# Recognizing an acidic strand surface on glycine cleavage protein H

A surface made of β-strands poses a mixed chemical problem. Its partner must cover small nonpolar side chains while accommodating carboxylates and exposed backbone groups, which give up water at a cost. The site considered here, on glycine cleavage system protein H from *Periweissella*, has all three features, and the binder is a helical miniprotein of 66 residues.

Target sequence: MSEKWYWTVEGADGRVRIGLTDQTRTELGDVSFVDLPKIGTVLAIGDALASIEATKAVLDFDTPFAGTVVAVNTVAIDKPSILSNSSQDDNWLVVLKN

Starting binder sequence: SFGFLYYYLKAGEPAIAYRAIRNYYFSYRDNNPGDVEGIRIAKYYKKQAQEKYQEDLDRKAAAEAQ

This is the structural model for those sequences.
Amino acid sequence: MSEKWYWTVEGADGRVRIGLTDQTRTELGDVSFVDLPKIGTVLAIGDALASIEATKAVLDFDTPFAGTVVAVNTVAIDKPSILSNSSQDDNWLVVLKN
Amino acid sequence: SFGFLYYYLKAGEPAIAYRAIRNYYFSYRDNNPGDVEGIRIAKYYKKQAQEKYQEDLDRKAAAEAQ
Repeated sequence: MSEKWYWTVEGADGRVRIGLTDQTRTELGDVSFVDLPKIGTVLAIGDALASIEATKAVLDFDTPFAGTVVAVNTVAIDKPSILSNSSQDDNWLVVLKN
Repeated sequence: SFGFLYYYLKAGEPAIAYRAIRNYYFSYRDNNPGDVEGIRIAKYYKKQAQEKYQEDLDRKAAAEAQ
């Protein structure tokens, strides 16, 4: 019923890349801060995946999938504004592996 | 004890309270991964603080639209 906040791209070996949809980025506005889990964190469905502060919203995102964090968008930690960009190369958050 | 999270939540500036509780939550989860109940309690306070911060953003946006 509700739209997903995230897009996914599946990769090899059970990896899934998760990022922000166009609609979620519009809802947020310009992103000024993001906090992401450390690589190696084991997440269950419903665990916190990301916290984002932006001009229009402050949103907490829970993981839709279980898995271990194997990559994080470290560029976004240093420059959160890239999460407002339309490119999936910029607005991704983590890669999980199950 | 989690009583101090209540004091952060009651802080007058919602953004400051949210950031303090968010930082505490992630540190707690990272350092206590097996404490399911403690993580749940900290997440509850983080959600409460997020809602107060969002209400503040919405109120300011509504005031600027007038």

All structures and binding outcomes here are computational predictions, not measurements.

At the outset, the binder's second helix runs from target Glu53 and Val58 past Phe33 and Ser51 to Ala48. Its third helix follows the target from Lys56 to Asp62. Each trial alters the working design, meaning the best so far, and is compared with it.

## 1. L57M

Variant L57M gives roughly unchanged predicted affinity. Binder Leu57, on the third helix, rests against target Ala57 and Val58. Methionine keeps both contacts and reaches target Lys56, but binder Gln54 loses its hydrogen bond to the backbone of that lysine. The changes may offset each other, and leucine stays.

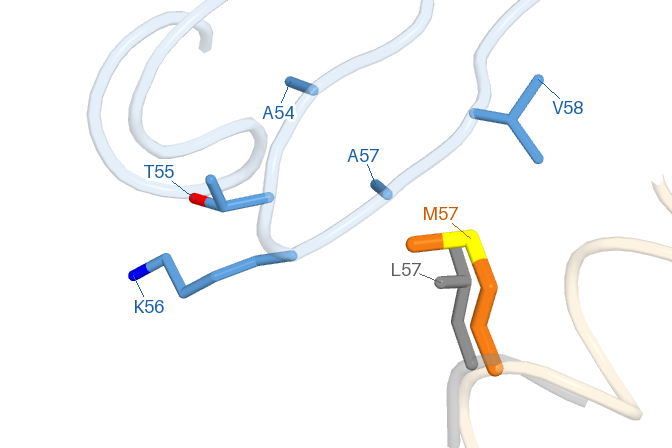
L57M, with the old side chain in gray, the new one in orange, and target Ala54 through Val58 in blue. Dashes in these pictures mark polar contacts in a single prediction; the text goes by what most predictions agree on, which may be fewer bonds.

## 2. I21F

I21F is predicted to leave the binder about as potent at binding the target as the working design. Neither side chain at this second-helix position makes a lasting target contact. Elsewhere, binder Tyr25 gains a hydrogen bond to the backbone of target Ala48, while packing is lost between binder Asp30 and target Lys38 and between binder Gln50 and target Asp60. The substitution is not kept.

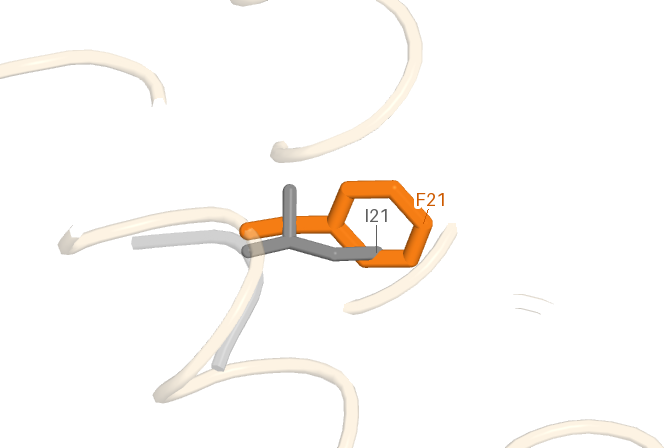
I21F, with no target residue near enough to be drawn.

## 3. Y18T

The Y18T mutant is expected to bind far less avidly than the working design. On the second helix, Tyr18 lays its ring against target Glu53 and Val58 and hydrogen-bonds to Asp60. With threonine, no reliable bound arrangement emerges. A short side chain probably cannot span the same gap, even with a hydroxyl, and tyrosine stays.

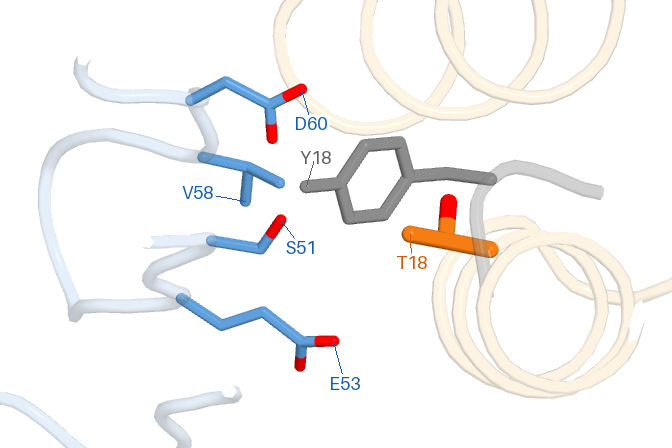
Y18T beside target Ser51, Glu53, Val58 and Asp60.

## 4. Y53I

The modelled interaction between the target and the Y53I variant suffers severely. Binder Tyr53, on the third helix, covers target Glu53 and Val58 and hydrogen-bonds to the glutamate. The variant cannot be placed with confidence and is set aside. Isoleucine is nonpolar but lacks the reach and the hydroxyl that this partly charged patch seems to require.

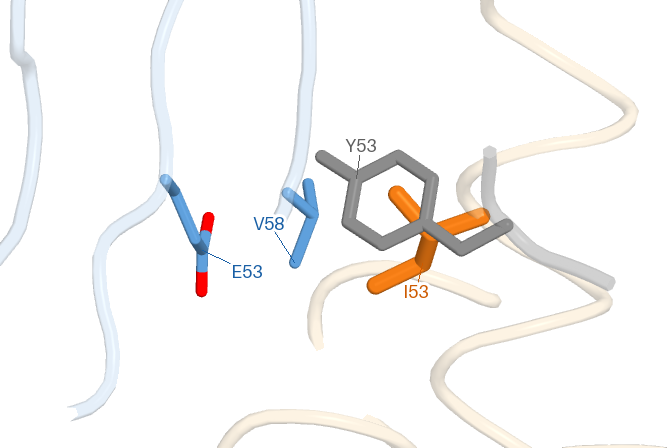
Y53I beside target Glu53 and Val58.

## 5. R22L

Variant R22L shows a loss of predicted affinity. Binder Arg22, on the second helix, lies against target Phe33 and Ser51 and forms a salt bridge with Glu53. Leucine preserves the packing and adds target Asp35, while binder Arg19 gains contact with target Phe33. The extra packing apparently does not repay the missing salt bridge, so arginine remains.

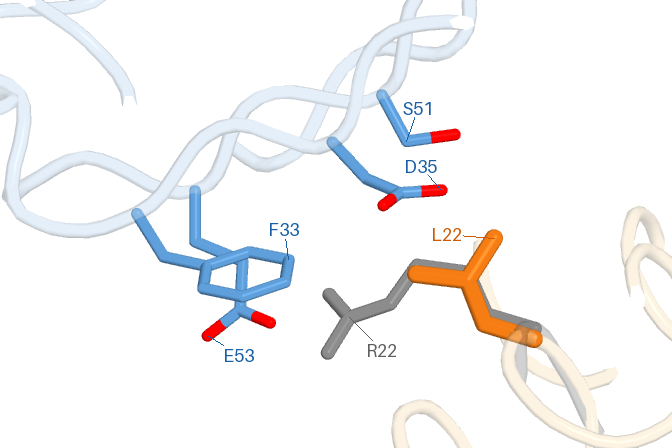
R22L among target Phe33, Asp35, Ser51 and Glu53.

## 6. D30R/L57V

D30R/L57V is predicted to render the binder less potent at binding the target. On the second helix, Asp30 contacts target Lys38, which arginine only grazes, possibly because like charges repel. The shorter binder Val57 touches target Lys56 instead of Ala57 and Val58. Either change could be responsible, and neither is carried forward.

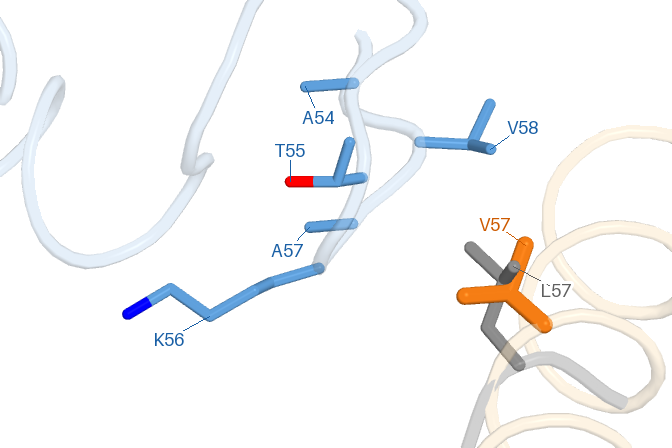
L57V beside target Ala54 through Val58.

## 7. R22Y/F26Y

The R22Y/F26Y mutant is expected to bind less avidly than the working design. Binder Tyr22 retains target Ser51 but loses Phe33 and the salt bridge to Glu53. One turn along the helix, Tyr26 keeps the phenylalanine's contact with target Ala48 but not that with Asp35.

Binder Tyr25 and Arg29 also release target Ala48, and binder Asp30 leaves target Lys38. New contacts from binder Tyr18 to target Ser51 and from binder Arg19 to target Phe33 do not appear to compensate. The lost charge is a plausible cause, although F26Y may contribute, and the pair is dropped.

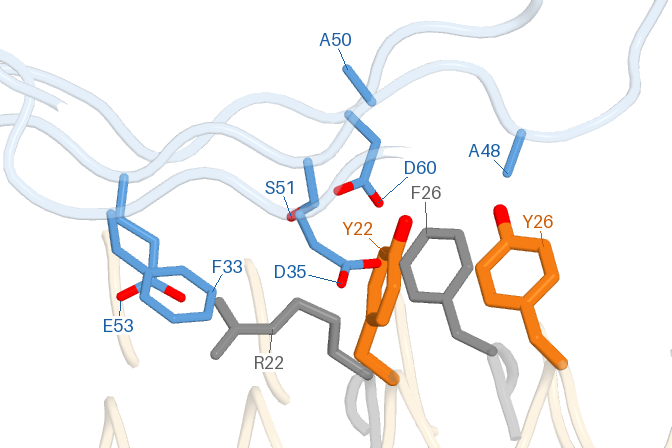
R22Y/F26Y with target Phe33, Asp35, Ala48, Ala50, Ser51, Glu53 and Asp60.

## 8. Y18I

The computed interaction between the target and the Y18I variant deteriorates sharply. No dependable complex is obtained, so new contacts cannot be described. Hydrophobic character alone seems unable to replace the ring against target Glu53 and Val58 and the hydrogen bond to Asp60. The working design keeps Tyr18.

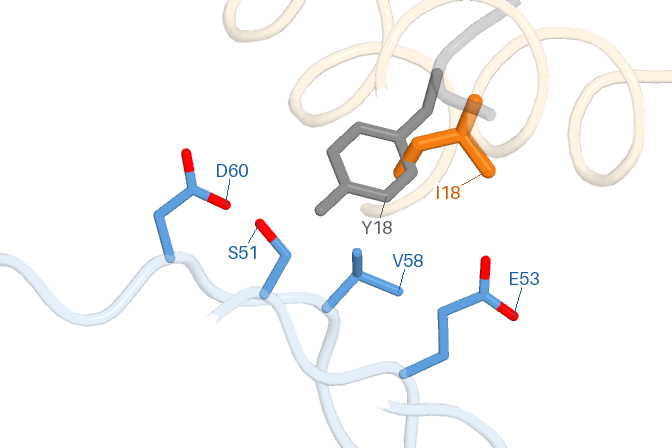
Y18I beside target Ser51, Glu53, Val58 and Asp60.

## 9. R22I

Variant R22I loses predicted affinity. Like leucine, isoleucine meets target Phe33, Asp35 and Ser51, and binder Arg19 again settles against target Phe33. Every replacement tried for binder Arg22 removes its salt bridge to target Glu53, which suggests that charge matters more here than nonpolar shape. Arginine is retained.

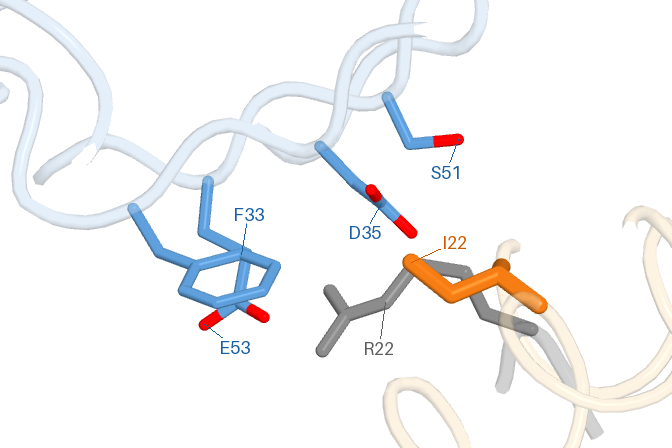
R22I among target Phe33, Asp35, Ser51 and Glu53.

## 10. R40A/Q50S

R40A/Q50S is predicted to render the binder more potent at binding the target. Both positions lie on the third helix, and position 40 has no persistent target contact as arginine or alanine. Binder Gln50 lies against target Val58 and Asp60 and hydrogen-bonds to the valine's backbone. Serine exchanges these contacts for a hydrogen bond to target Asp60. Meanwhile, binder Asp30 leaves target Lys38, and binder Leu57 leaves target Val58.

A compact hydroxyl may suit the carboxylate better than a long, flexible amide does, and alanine may favor the helix. Their effects cannot be separated, and both substitutions enter the working design.

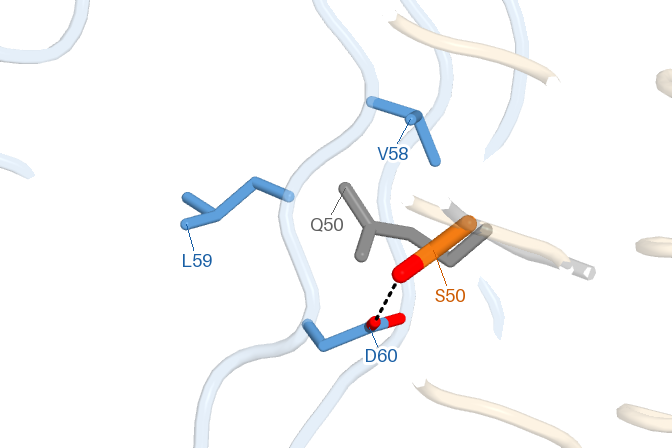
Q50S beside target Val58, Leu59 and Asp60.

## 11. R19E/L57F

The R19E/L57F mutant is expected to bind much less avidly than the new working design. Binder Arg19, on the second helix, packs and forms a salt bridge with target Glu53, while binder Leu57 touches target Ala57. The variant has no trustworthy binding geometry and is discarded. Repulsion between the new glutamate and target Glu53 is the likeliest explanation, but a penalty from phenylalanine cannot be excluded.

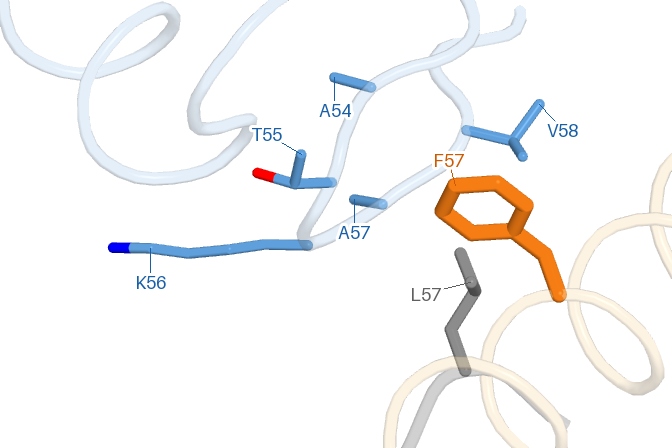
L57F beside target Ala54 through Val58.

## 12. Y18V

The modelled interaction between the target and the Y18V variant suffers greatly. Valine only brushes target Glu53 and loses the tyrosine's contacts with Val58 and Asp60. Binder Tyr53 also loses its hydrogen bond to target Glu53, although binder Arg19 and Arg22 gain packing against target Phe33 and Asp35, respectively.

Threonine, isoleucine and valine are all β-branched and shorter than tyrosine, so lost reach and a poorer fit to the helix could both contribute. Binder Tyr18 stays.

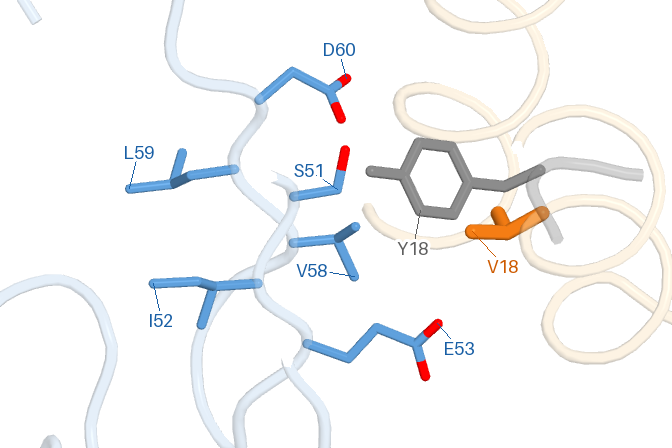
Y18V with target Ser51 through Glu53 and Val58 through Asp60.

## 13. K46M

Variant K46M brings a gain in predicted affinity. In the working design, Lys46 on the third helix hydrogen-bonds to target Ser51 and forms a salt bridge with Asp60. Methionine simply packs against that aspartate. Binder Tyr18 now hydrogen-bonds to target Ser51, and binder Lys43 gains contact with target Ala48.

A salt bridge must repay the cost of stripping water from its charges. This one may not, especially with binder Ser50 already serving target Asp60. K46M joins the working design.

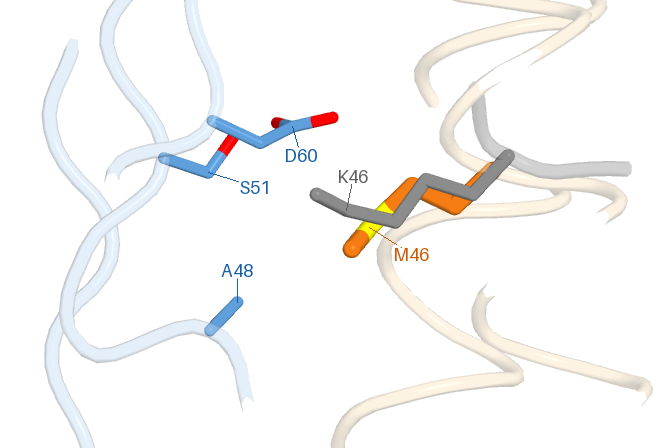
K46M among target Ala48, Ser51 and Asp60.

## 14. Y53I

Y53I, made in the updated working design, is predicted to render the binder far less potent at binding the target. Isoleucine still touches target Val58 but loses both the packing and the hydrogen bond with Glu53. Binder Arg19, Lys43 and Met46 also lose packing against target Glu53, Ala48 and Asp60, respectively. These wider losses suggest that the tyrosine helps seat both helices, and it is retained.

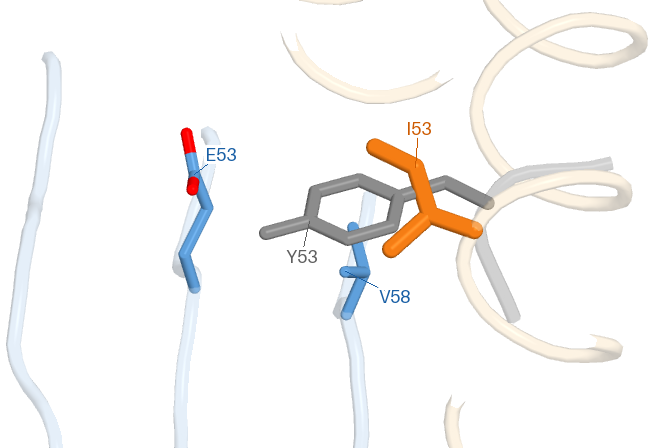
Y53I with target Glu53 and Val58.

## 15. Y8F/Q54R

The Y8F/Q54R mutant is expected to bind far less avidly than the working design. Position 8, on the first helix, makes no stable target contact in either form. On the third helix, Gln54 hydrogen-bonds to the backbone of target Lys56 and Val58 and lies against Ala57. Arginine keeps only the bond to Val58, perhaps because its side chain cannot both donate and accept as an amide does.

The contacts gained in trial 13 disappear, although binder Phe26 meets target Ala48, and binder Lys47 touches target Asp60 and pairs with Asp62. Q54R is the more likely cause but is not tested alone, and neither substitution is kept.

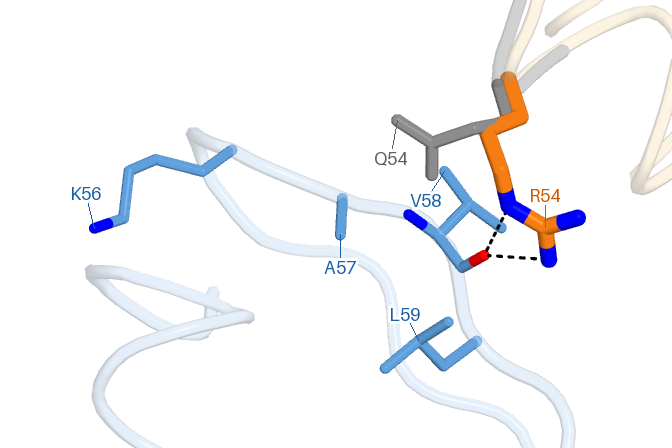
Q54R beside target Lys56 through Leu59.

## 16. L57Y

The computed interaction between the target and the L57Y variant is essentially unaffected. Whereas binder Leu57 touches only target Ala57, tyrosine also reaches Thr55 and Lys56 and hydrogen-bonds to the backbone of Ala54. The contacts do not explain why this broader footprint brings no benefit. Leucine stays.

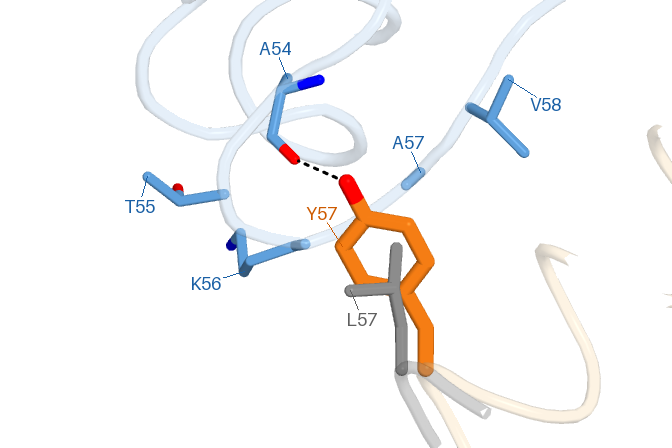
L57Y beside target Ala54 through Val58.

## 17. F26W

Variant F26W gains predicted affinity. In the working design, Phe26 on the second helix contacts target Asp35 and Ser51. Tryptophan keeps both, extends over target Leu36, Pro37, Ala48, Leu49 and Ala50, and hydrogen-bonds to Ser51.

Binder Tyr18 gives up its hydrogen bond to target Ser51, binder Tyr25 its bond to the backbone of target Ala48, and binder Arg19 its packing against target Glu53. The indole's broad face and NH donor probably outweigh these losses, and F26W is adopted.

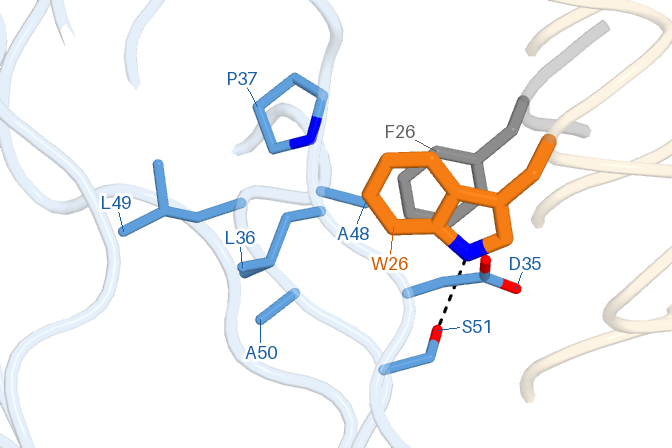
F26W with target Asp35 through Pro37 and Ala48 through Ser51.

## The resulting design

The best design overall carries F26W/R40A/K46M/Q50S and is predicted to bind far better than the starting design, with a confidently modelled interface.

Final binder sequence: SFGFLYYYLKAGEPAIAYRAIRNYYWSYRDNNPGDVEGIAIAKYYMKQASEKYQEDLDRKAAAEAQ

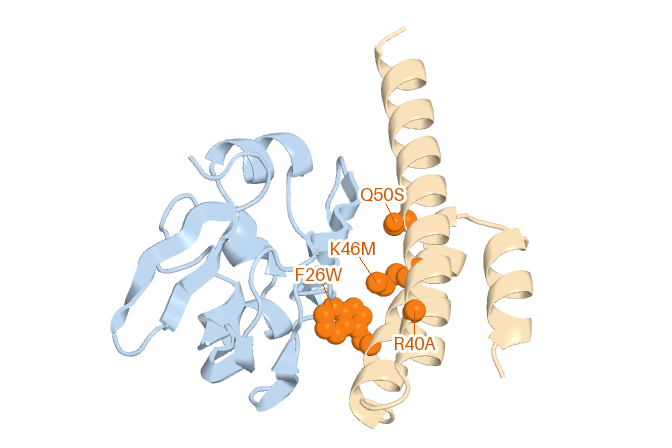
The whole final complex, with the target in pale blue, the binder in pale orange, and side chains that differ from the start as orange spheres.

## What this target wants from a binder

The predictions favor an interface organized around target Glu53 and Val58. Binder Tyr18 and Tyr53 cover both residues, Tyr53 hydrogen-bonds to the glutamate, and binder Arg19 and Arg22 pair with its charge. Farther along, tryptophan at binder position 26 spans the patch from target Asp35 to Ala48 and bonds to Ser51. Glutamine at binder position 54 appears well matched to the exposed target backbone, while binder Arg29 and Lys43 supply further polar contacts whose importance is untested.

Near target Asp60, the predictions favor neutral side chains: serine at binder position 50, tested only together with R40A, and methionine over lysine at 46, although the methionine has no steady target contact in the final complex. Binder position 57 accepts leucine, methionine or tyrosine with little difference.

The predictions disfavor short, β-branched replacements for either central tyrosine and removal of the charge at binder position 22. On the weaker evidence of paired substitutions, glutamate at binder position 19 and arginine at 30 or 54 are also best avoided. Added contacts alone do not ensure better predicted binding, particularly when they come at the expense of those around target Glu53.